User: A tryptophan sits beside a proline in a loop of this target, an actinomycete DUF4873 domain-containing protein. What suits the surface around it, starting from this 64-residue minibinder?

Target: MTDSHPPHEPAADDDGYDGPAELVDGDAVIDVSVKLRGHFDPISGSYNWYGRVAAGPAVAGLVDAGARQVVLRTPHAEVATTLSDIDPWGRPRVDGFGAAPFPVLDTLPPG

Starting binder: NNFRREEEKYRRLKKLAEELMKYVKDPRALEFLKKLLKMFEKGKIPADEFKMELYDVIEMILQQ

Here is the predicted structure of the unmutated complex.
């Protein structure tokens, strides 16, 4: 009997997605891995999501070519975003408001 | 209450970052942590994003 577990399950206190995705920049489509999280900000009334795209030659090539606006495509959704702030390990940041590229939990923070 | 919970989250995350800075030897990682903490203290990144970034630094260090 093979061990079958979901590859990712959102934590009780965080939404998110860790796993494969695609970055789309015009005609270019590259396979990437992402680590995404999000939260509802009750002060602003907006859902905020953010994360990092794993480093790699294809990602570095997009960044070096000046790509900023891309579509992030996960198994759950596609969203427009920007590639920003490269970390020391070559991982660009992605973020957005409203529609997240992953399922959002119904539970609001207490408060 | 909400203010107490957010203040405690802020303090705990700030302390975690400061402790991590004592452990980190890589100058690039240390500079990144300092930048993150500064942004967090200025309110430029939310606490949950800061937490994610700190845990990512830990993972990347452990992979070295």
């Amino acid at each position: 009997m093979t061990d079958s577990h979901p590859p990712h399950e959102p934590a009780a206190d965080d939404d998110g997605y860790d796993g494969p995705a695609e970055l789309v920049d015009g005609d270019a489509v590259i396979d990437v891995s992402v680590k995404l999280r999000g939260h509802f900000d009750p002060i602003s009334g907006s859902y905020n999501w953010y994360g990092r795209v794993a480093a790699g030659p294809a990602v570095a090539g997009l960044v070096d070519a000046g790509a900023r606006q891309v579509v992030l495509r996960t198994p759950h959704a596609e969203v427009a975003t920007t590639l920003s702030d490269i970390d020391p390990w070559g991982r660009p940041r992605v973020d957005g408001f409203g529609a997240a590229p992953f399922p959002v939990l119904d539970t609001l923070p207490p408060g | 209450n909400n203010f107490r919970r957010e203040e405690e989250k802020y303090r705990r995350l700030k302390k975690l970052a400061e402790e991590l800075m004592k452990y980190v030897k890589d100058p690039r990682a240390l500079e990144f942590l300092k930048k993150l903490l500064k942004m967090f203290e200025k309110g430029k990144i939310p606490a949950d994003e800061f937490k994610m970034e700190l845990y990512d630094v830990i993972e990347m260090i452990l992979q070295q």

Model: That loop carries the target's Pro88 and Trp89 among aspartates, near strands bearing Tyr50 and several basic residues. All structures and binding effects here are computed, with no experimental test. Each design is compared with the parent, the best binder so far.

User: Is p.Glu6Arg, in the binder's first helix, harmful or helpful?

Model: Neither; it is predicted to be roughly neutral. The binder has no reliable placement on the target before or after the charge reversal, so there are no contacts to interpret. Glu6 stays.

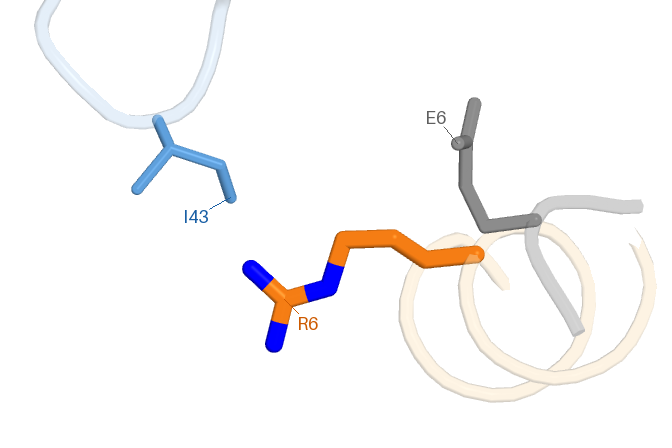
Binder p.Glu6Arg and target Ile43, with the old side chain gray, the new one orange and target residues blue. Dashes in these pictures mark polar contacts in a single prediction; the text counts only contacts that most of the models share.

User: Does the p.Ala29Val variant hold on more tightly?

Model: The prediction says yes. The binder now settles into a defined position, with Val29, in its second helix, against the target's Pro88 and Trp89. The larger, branched side chain probably gives those rings a better nonpolar partner. This becomes the parent.

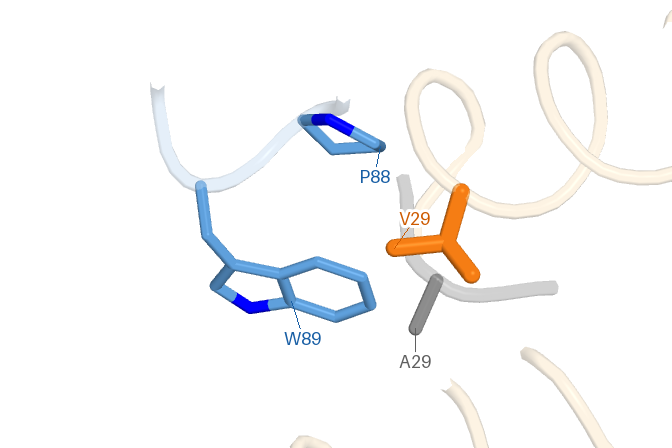
Binder p.Ala29Val with target Pro88 and Trp89.

User: Weaker or stronger: the binder with p.Met60Gln?

Model: Neither, as modelled. This third-helix methionine lies against the target's Trp89; glutamine does too, and also reaches Arg91. Elsewhere, binder Asp48 leaves target His39 and binder Asp56 loses its salt bridge to Arg91. Met60 stays.

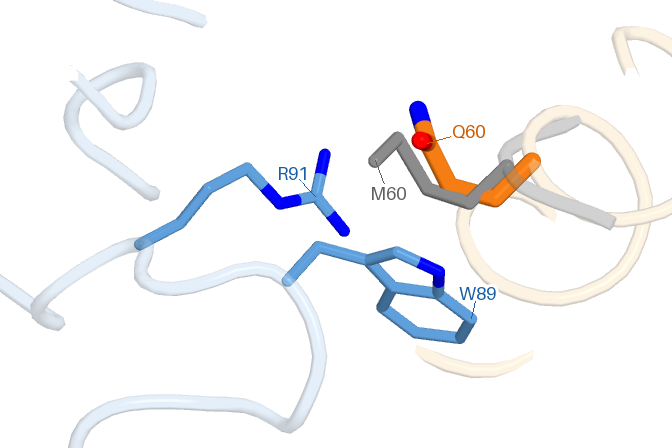
Binder p.Met60Gln with target Trp89 and Arg91, the parent overlaid on the new pose.

User: Good or bad for binding: p.Ile45Arg, in a binder loop?

Model: Neither is expected. Isoleucine only grazes the target's Arg93. Arginine puts a like charge nearby, and binder Phe32 loses contact with target Arg52, yet no clear penalty follows. Ile45 stays.

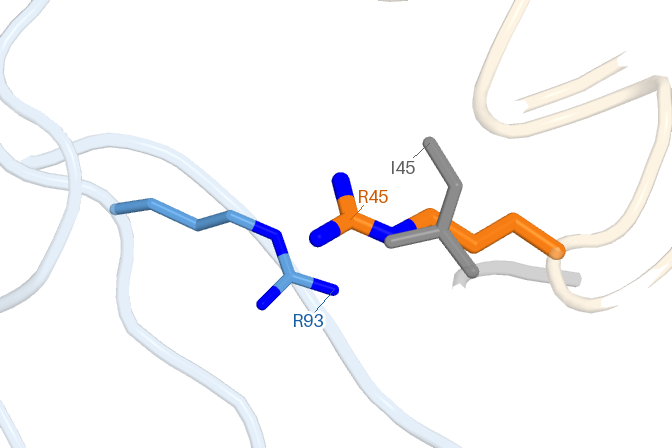
Binder p.Ile45Arg with target Arg93.

User: How would you categorise p.Glu49Phe, in the third helix?

Model: Affinity-reducing, by prediction. Glutamate rests on the target's Tyr50 and forms a salt bridge with Arg93. Phenylalanine touches both, plus Gly51, but cannot pair charges, a likely cost. Other contacts shift too: binder Val29 leaves target Pro88, and binder Glu53 nears the similarly charged Asp87. Glu49 stays.

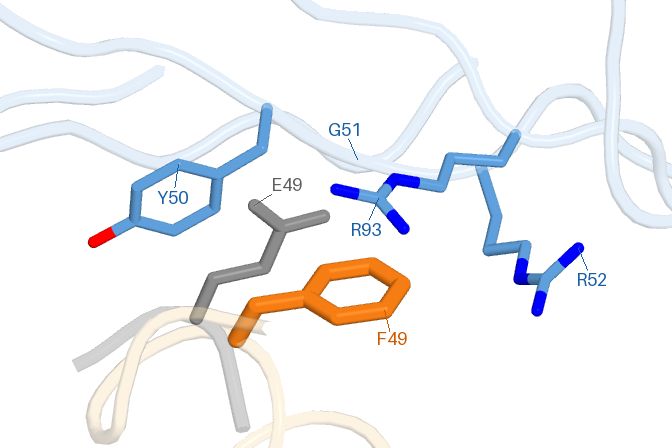
Binder p.Glu49Phe with target Tyr50, Gly51, Arg52 and Arg93.

User: Does p.Lys35Asn, in the second helix, help or harm the complex?

Model: Its computed effect is roughly neutral. The binder's lysine pairs with target Asp85, whereas asparagine finds no lasting partner, and binder Phe32 slips off target Arg52. That salt bridge appears dispensable, though the parent keeps it.

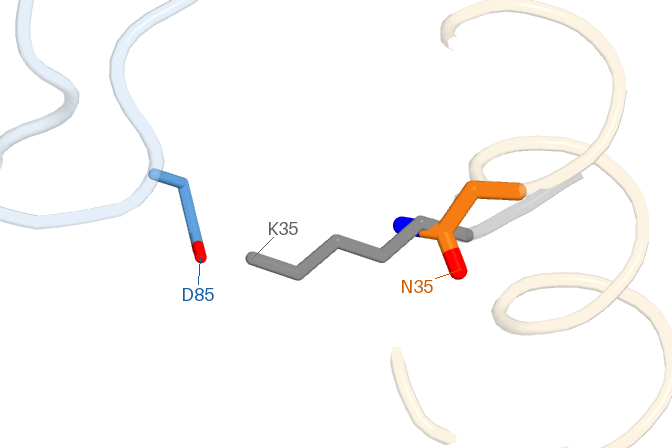
Binder p.Lys35Asn with target Asp85.

User: Does p.Arg28Lys tighten the grip?

Model: Seemingly not; the predicted grip stays similar. Both positively charged side chains merely brush the target's Pro88 from the second helix, so little changes. Arg28 stays.

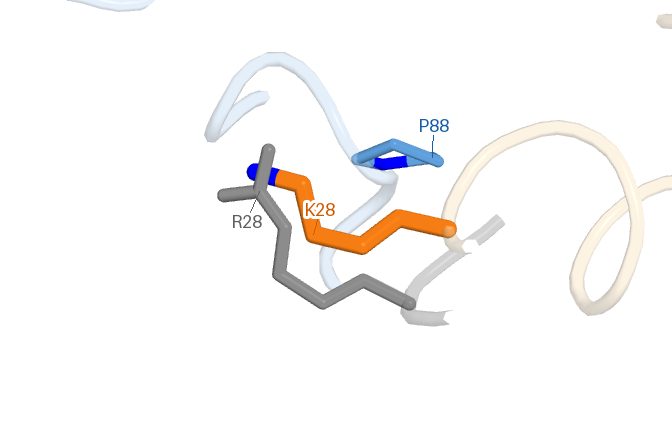
Binder p.Arg28Lys with target Pro88.

User: Is binding weaker or stronger with p.Phe32Met?

Model: Much weaker, in the prediction. From the second helix, phenylalanine nestles against the target's Arg52, Asp87 and Pro88. With methionine, the binder no longer docks convincingly. A flexible chain apparently cannot replace the flat ring, so Phe32 stays.

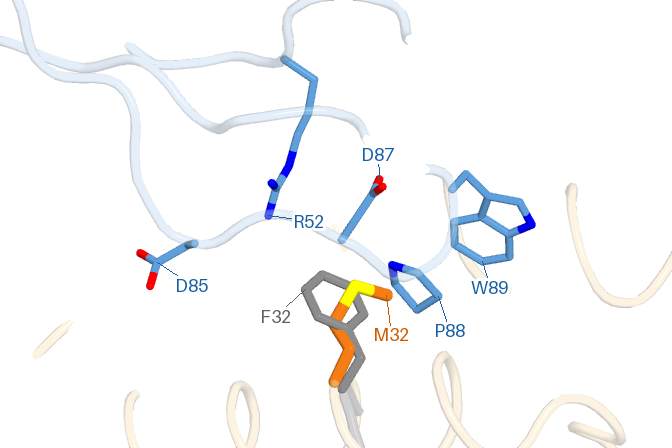
Binder p.Phe32Met, overlaid on the parent's pose, with target Arg52, Asp87 and Pro88.

User: Is p.Phe32Ala good or bad?

Model: It is predicted to be very bad. The binder's placement again becomes uncertain. A methyl group probably leaves empty the space the ring fills between the target's Arg52 and Pro88. The parent is unchanged.

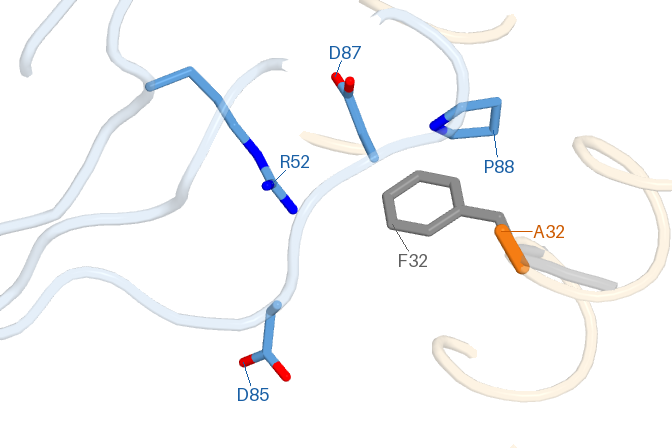
Binder p.Phe32Ala, overlaid on the parent's pose, with target Arg52, Asp87 and Pro88.

User: Which category fits p.Glu53Gly?

Model: Affinity-reducing, as computed. This third-helix glutamate forms a salt bridge with target Arg52, while glycine makes no stable contact. Binder Phe32 and Asp56 gain contact with target Trp89, but Asp56 loses its pairing with target Lys35. The missing charge and glycine's tendency to loosen helices may both matter. Glu53 stays.

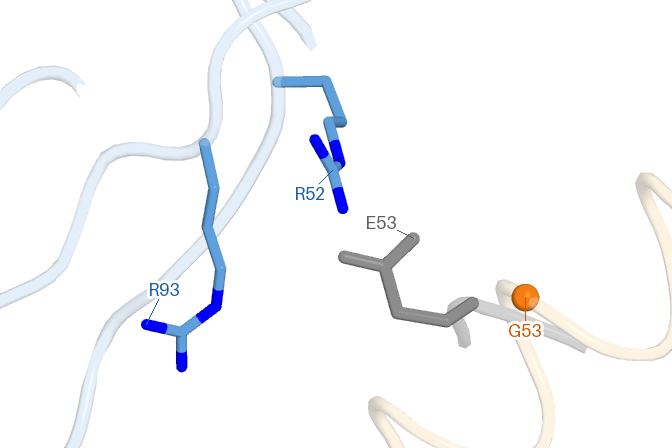
Binder p.Glu53Gly with target Arg52 and Arg93.

User: Harmful or helpful: p.Phe32Tyr?

Model: Harmful, by prediction. Tyrosine keeps the contacts with target Asp87 and Pro88, reaches Trp89, and hydrogen-bonds to Arg52 instead of packing against it. However, binder Val57 comes off Trp89. Accommodating the hydroxyl may shift the neighbouring packing. Phe32 stays.

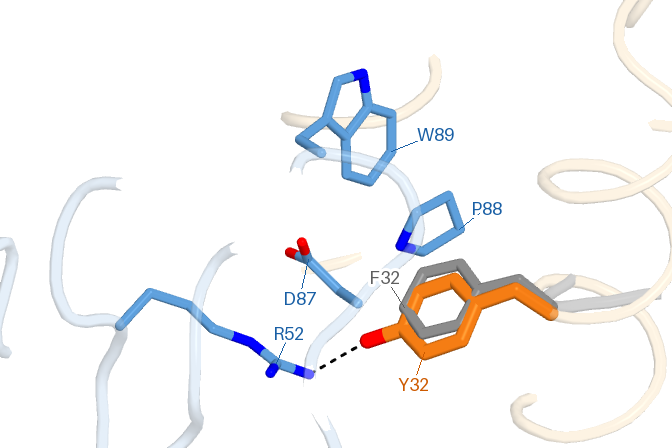
Binder p.Phe32Tyr with target Arg52, Asp87, Pro88 and Trp89, the parent overlaid on the new pose.

User: Does the binder hold on more tightly with p.Met52Trp?

Model: Seemingly yes, in the model. This third-helix methionine lies across the target's Lys35, Arg37 and Tyr50; tryptophan also covers Gly51. Its broad ring plausibly suits a strand surface lined with long basic and aromatic side chains. Binder Glu53 gains a salt bridge to target Arg93, although binder Asp56 now sits near the target's acidic Asp87. This is the new parent.

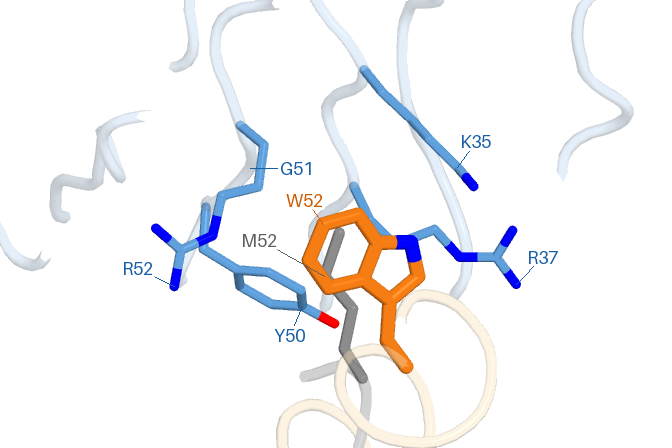
Binder p.Met52Trp with target Lys35, Arg37, Tyr50, Gly51 and Arg52.

User: Weaker or stronger with p.Asp56Glu, a helical turn along?

Model: Stronger, as predicted. Both acids form salt bridges with the target's Lys35 and Arg91, but glutamate avoids the close approach to Asp87. Its extra length probably eases that repulsion. Binder Glu53 gives up its pairing with target Arg93, yet the design becomes the parent.

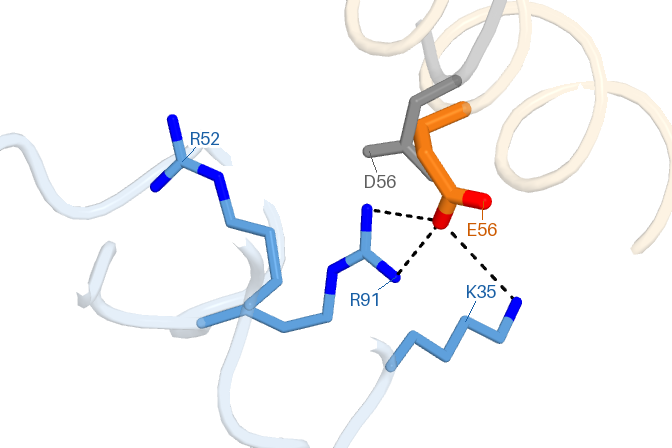
Binder p.Asp56Glu with target Lys35, Arg52 and Arg91.

User: Good or bad: p.Asp48Asn, early in the third helix?

Model: Neither, as computed. Aspartate rests against the target's His39, while asparagine only skims His39 and Tyr50. Neither the charge nor the closer contact seems essential. Asp48 stays.

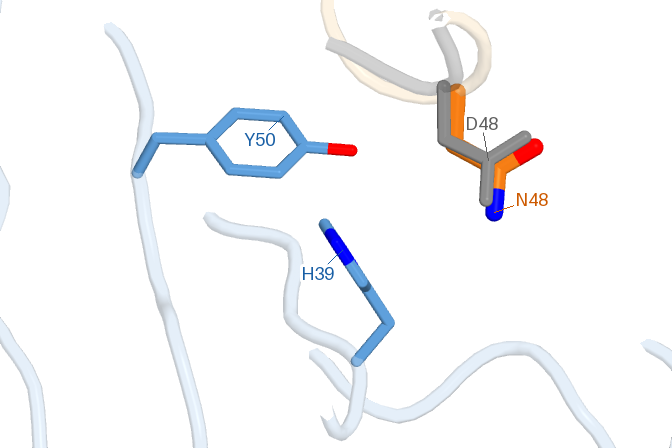
Binder p.Asp48Asn with target His39 and Tyr50.

User: How would you classify p.Pro46Ser, in the loop before that helix?

Model: Affinity-enhancing, by prediction. Proline sits against target His39, whereas serine only brushes target Asn48, so local contacts do not explain the gain. Binder Phe32 picks up contact with target Arg52; perhaps a more flexible loop lets the helices settle better. Ser46 is carried forward.

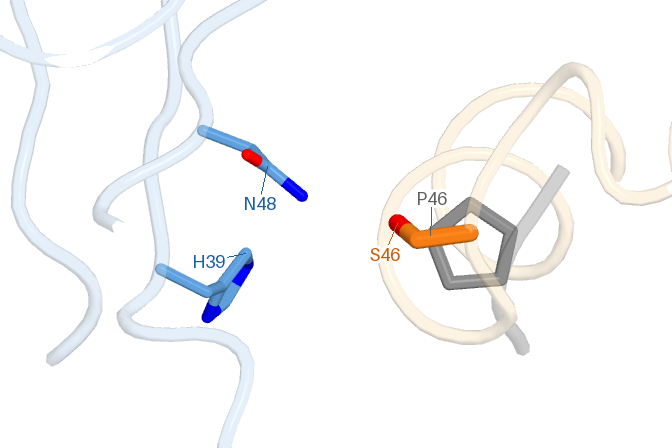
Binder p.Pro46Ser with target His39 and Asn48.

User: Is p.Phe32His harmful or helpful?

Model: Neither; it is modelled as roughly neutral. Histidine loses contact with target Arg52 but stays against Asp87 and Pro88. Taken with methionine, alanine and tyrosine, tested on an earlier parent, this suggests that a compact, flat ring is what counts. Phe32 stays.

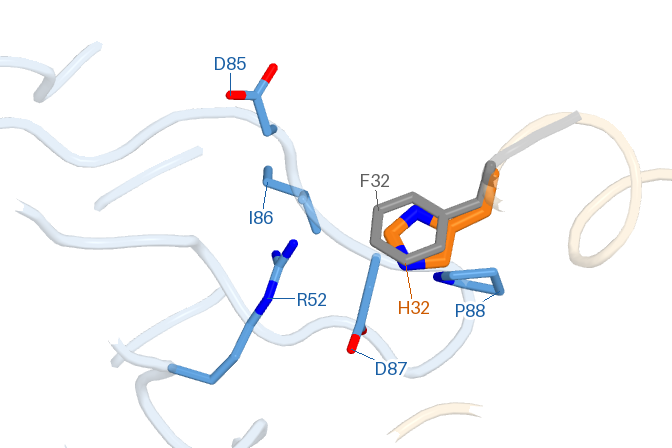
Binder p.Phe32His with target Arg52, Asp87 and Pro88.

User: Does p.Glu56Asp give a firmer hold?

Model: Seemingly not; the predicted grip loosens. The salt bridges to target Lys35 and Arg91 survive, but the shorter acid again lies near Asp87, supporting repulsion as the explanation. Glu56 stays.

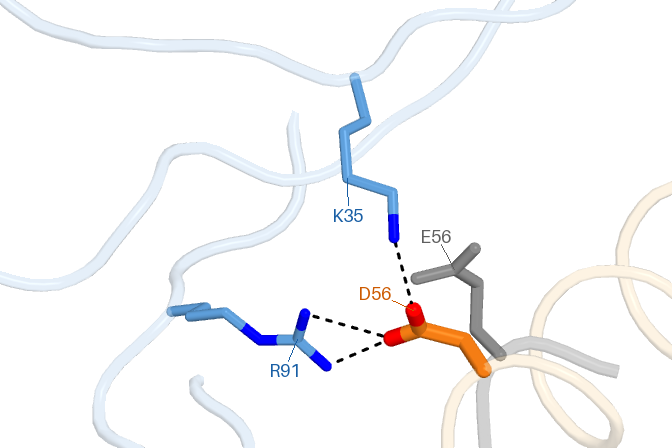
Binder p.Glu56Asp with target Lys35 and Arg91.

User: On this parent, is binding weaker or stronger with p.Glu49Phe?

Model: Weaker, by prediction. The ring touches target Tyr50 and Arg93, but the salt bridge disappears and binder Phe32 leaves target Arg52. Both parents favor the acid, so Glu49 stays.

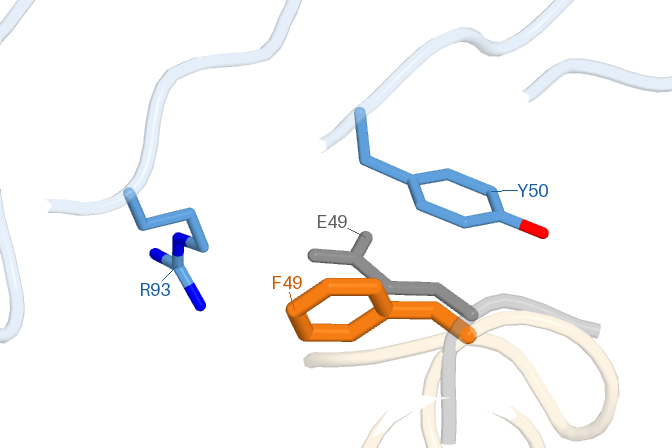
Binder p.Glu49Phe with target Tyr50 and Arg93.

User: And is p.Met60Gln good or bad on this parent?

Model: Neither, as modelled. Both side chains lie against the target's Trp89 and Arg91, suggesting that similar length matters more than polarity here. Met60 stays.

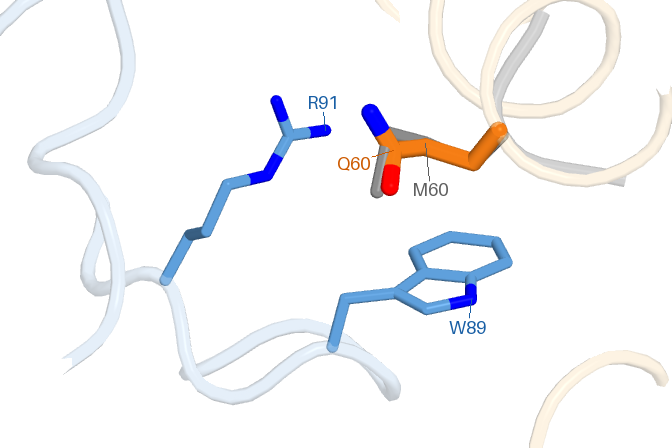
Binder p.Met60Gln with target Trp89 and Arg91.

User: Which design is best overall, and what does this target want?

Model: The best combines p.Ala29Val, p.Pro46Ser, p.Met52Trp and p.Asp56Glu. It is predicted to bind far better than the start, with a confidently modelled interface.

Final binder: NNFRREEEKYRRLKKLAEELMKYVKDPRVLEFLKKLLKMFEKGKISADEFKWELYEVIEMILQQ

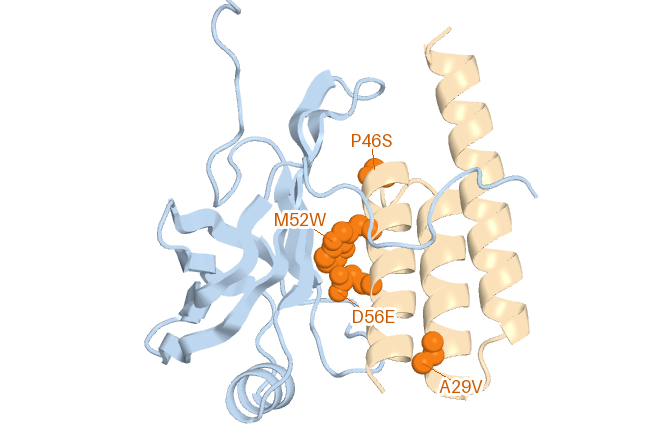
The final complex, with the target pale blue, the binder pale orange and side chains differing from the start as orange spheres.

The predictions favor covering the target's Pro88–Trp89 loop with binder Val29 and a compact ring at 32, phenylalanine or histidine, alongside Val57 and Met60. Across the strands, they favor binder Trp52 over target Lys35, Arg37 and Tyr50, and serine rather than proline at binder position 46.

They also favor acids facing the target's basic residues: binder Glu49 toward Arg93, Glu53 toward Arg52, and Glu56 toward Lys35 and Arg91 while clear of Asp87. Binder positions 28, 35, 45, 48 and 60 tolerate the replacements tried. The predictions argue against methionine, alanine or tyrosine at binder position 32, phenylalanine at 49, glycine at 53 and the shorter aspartate at 56.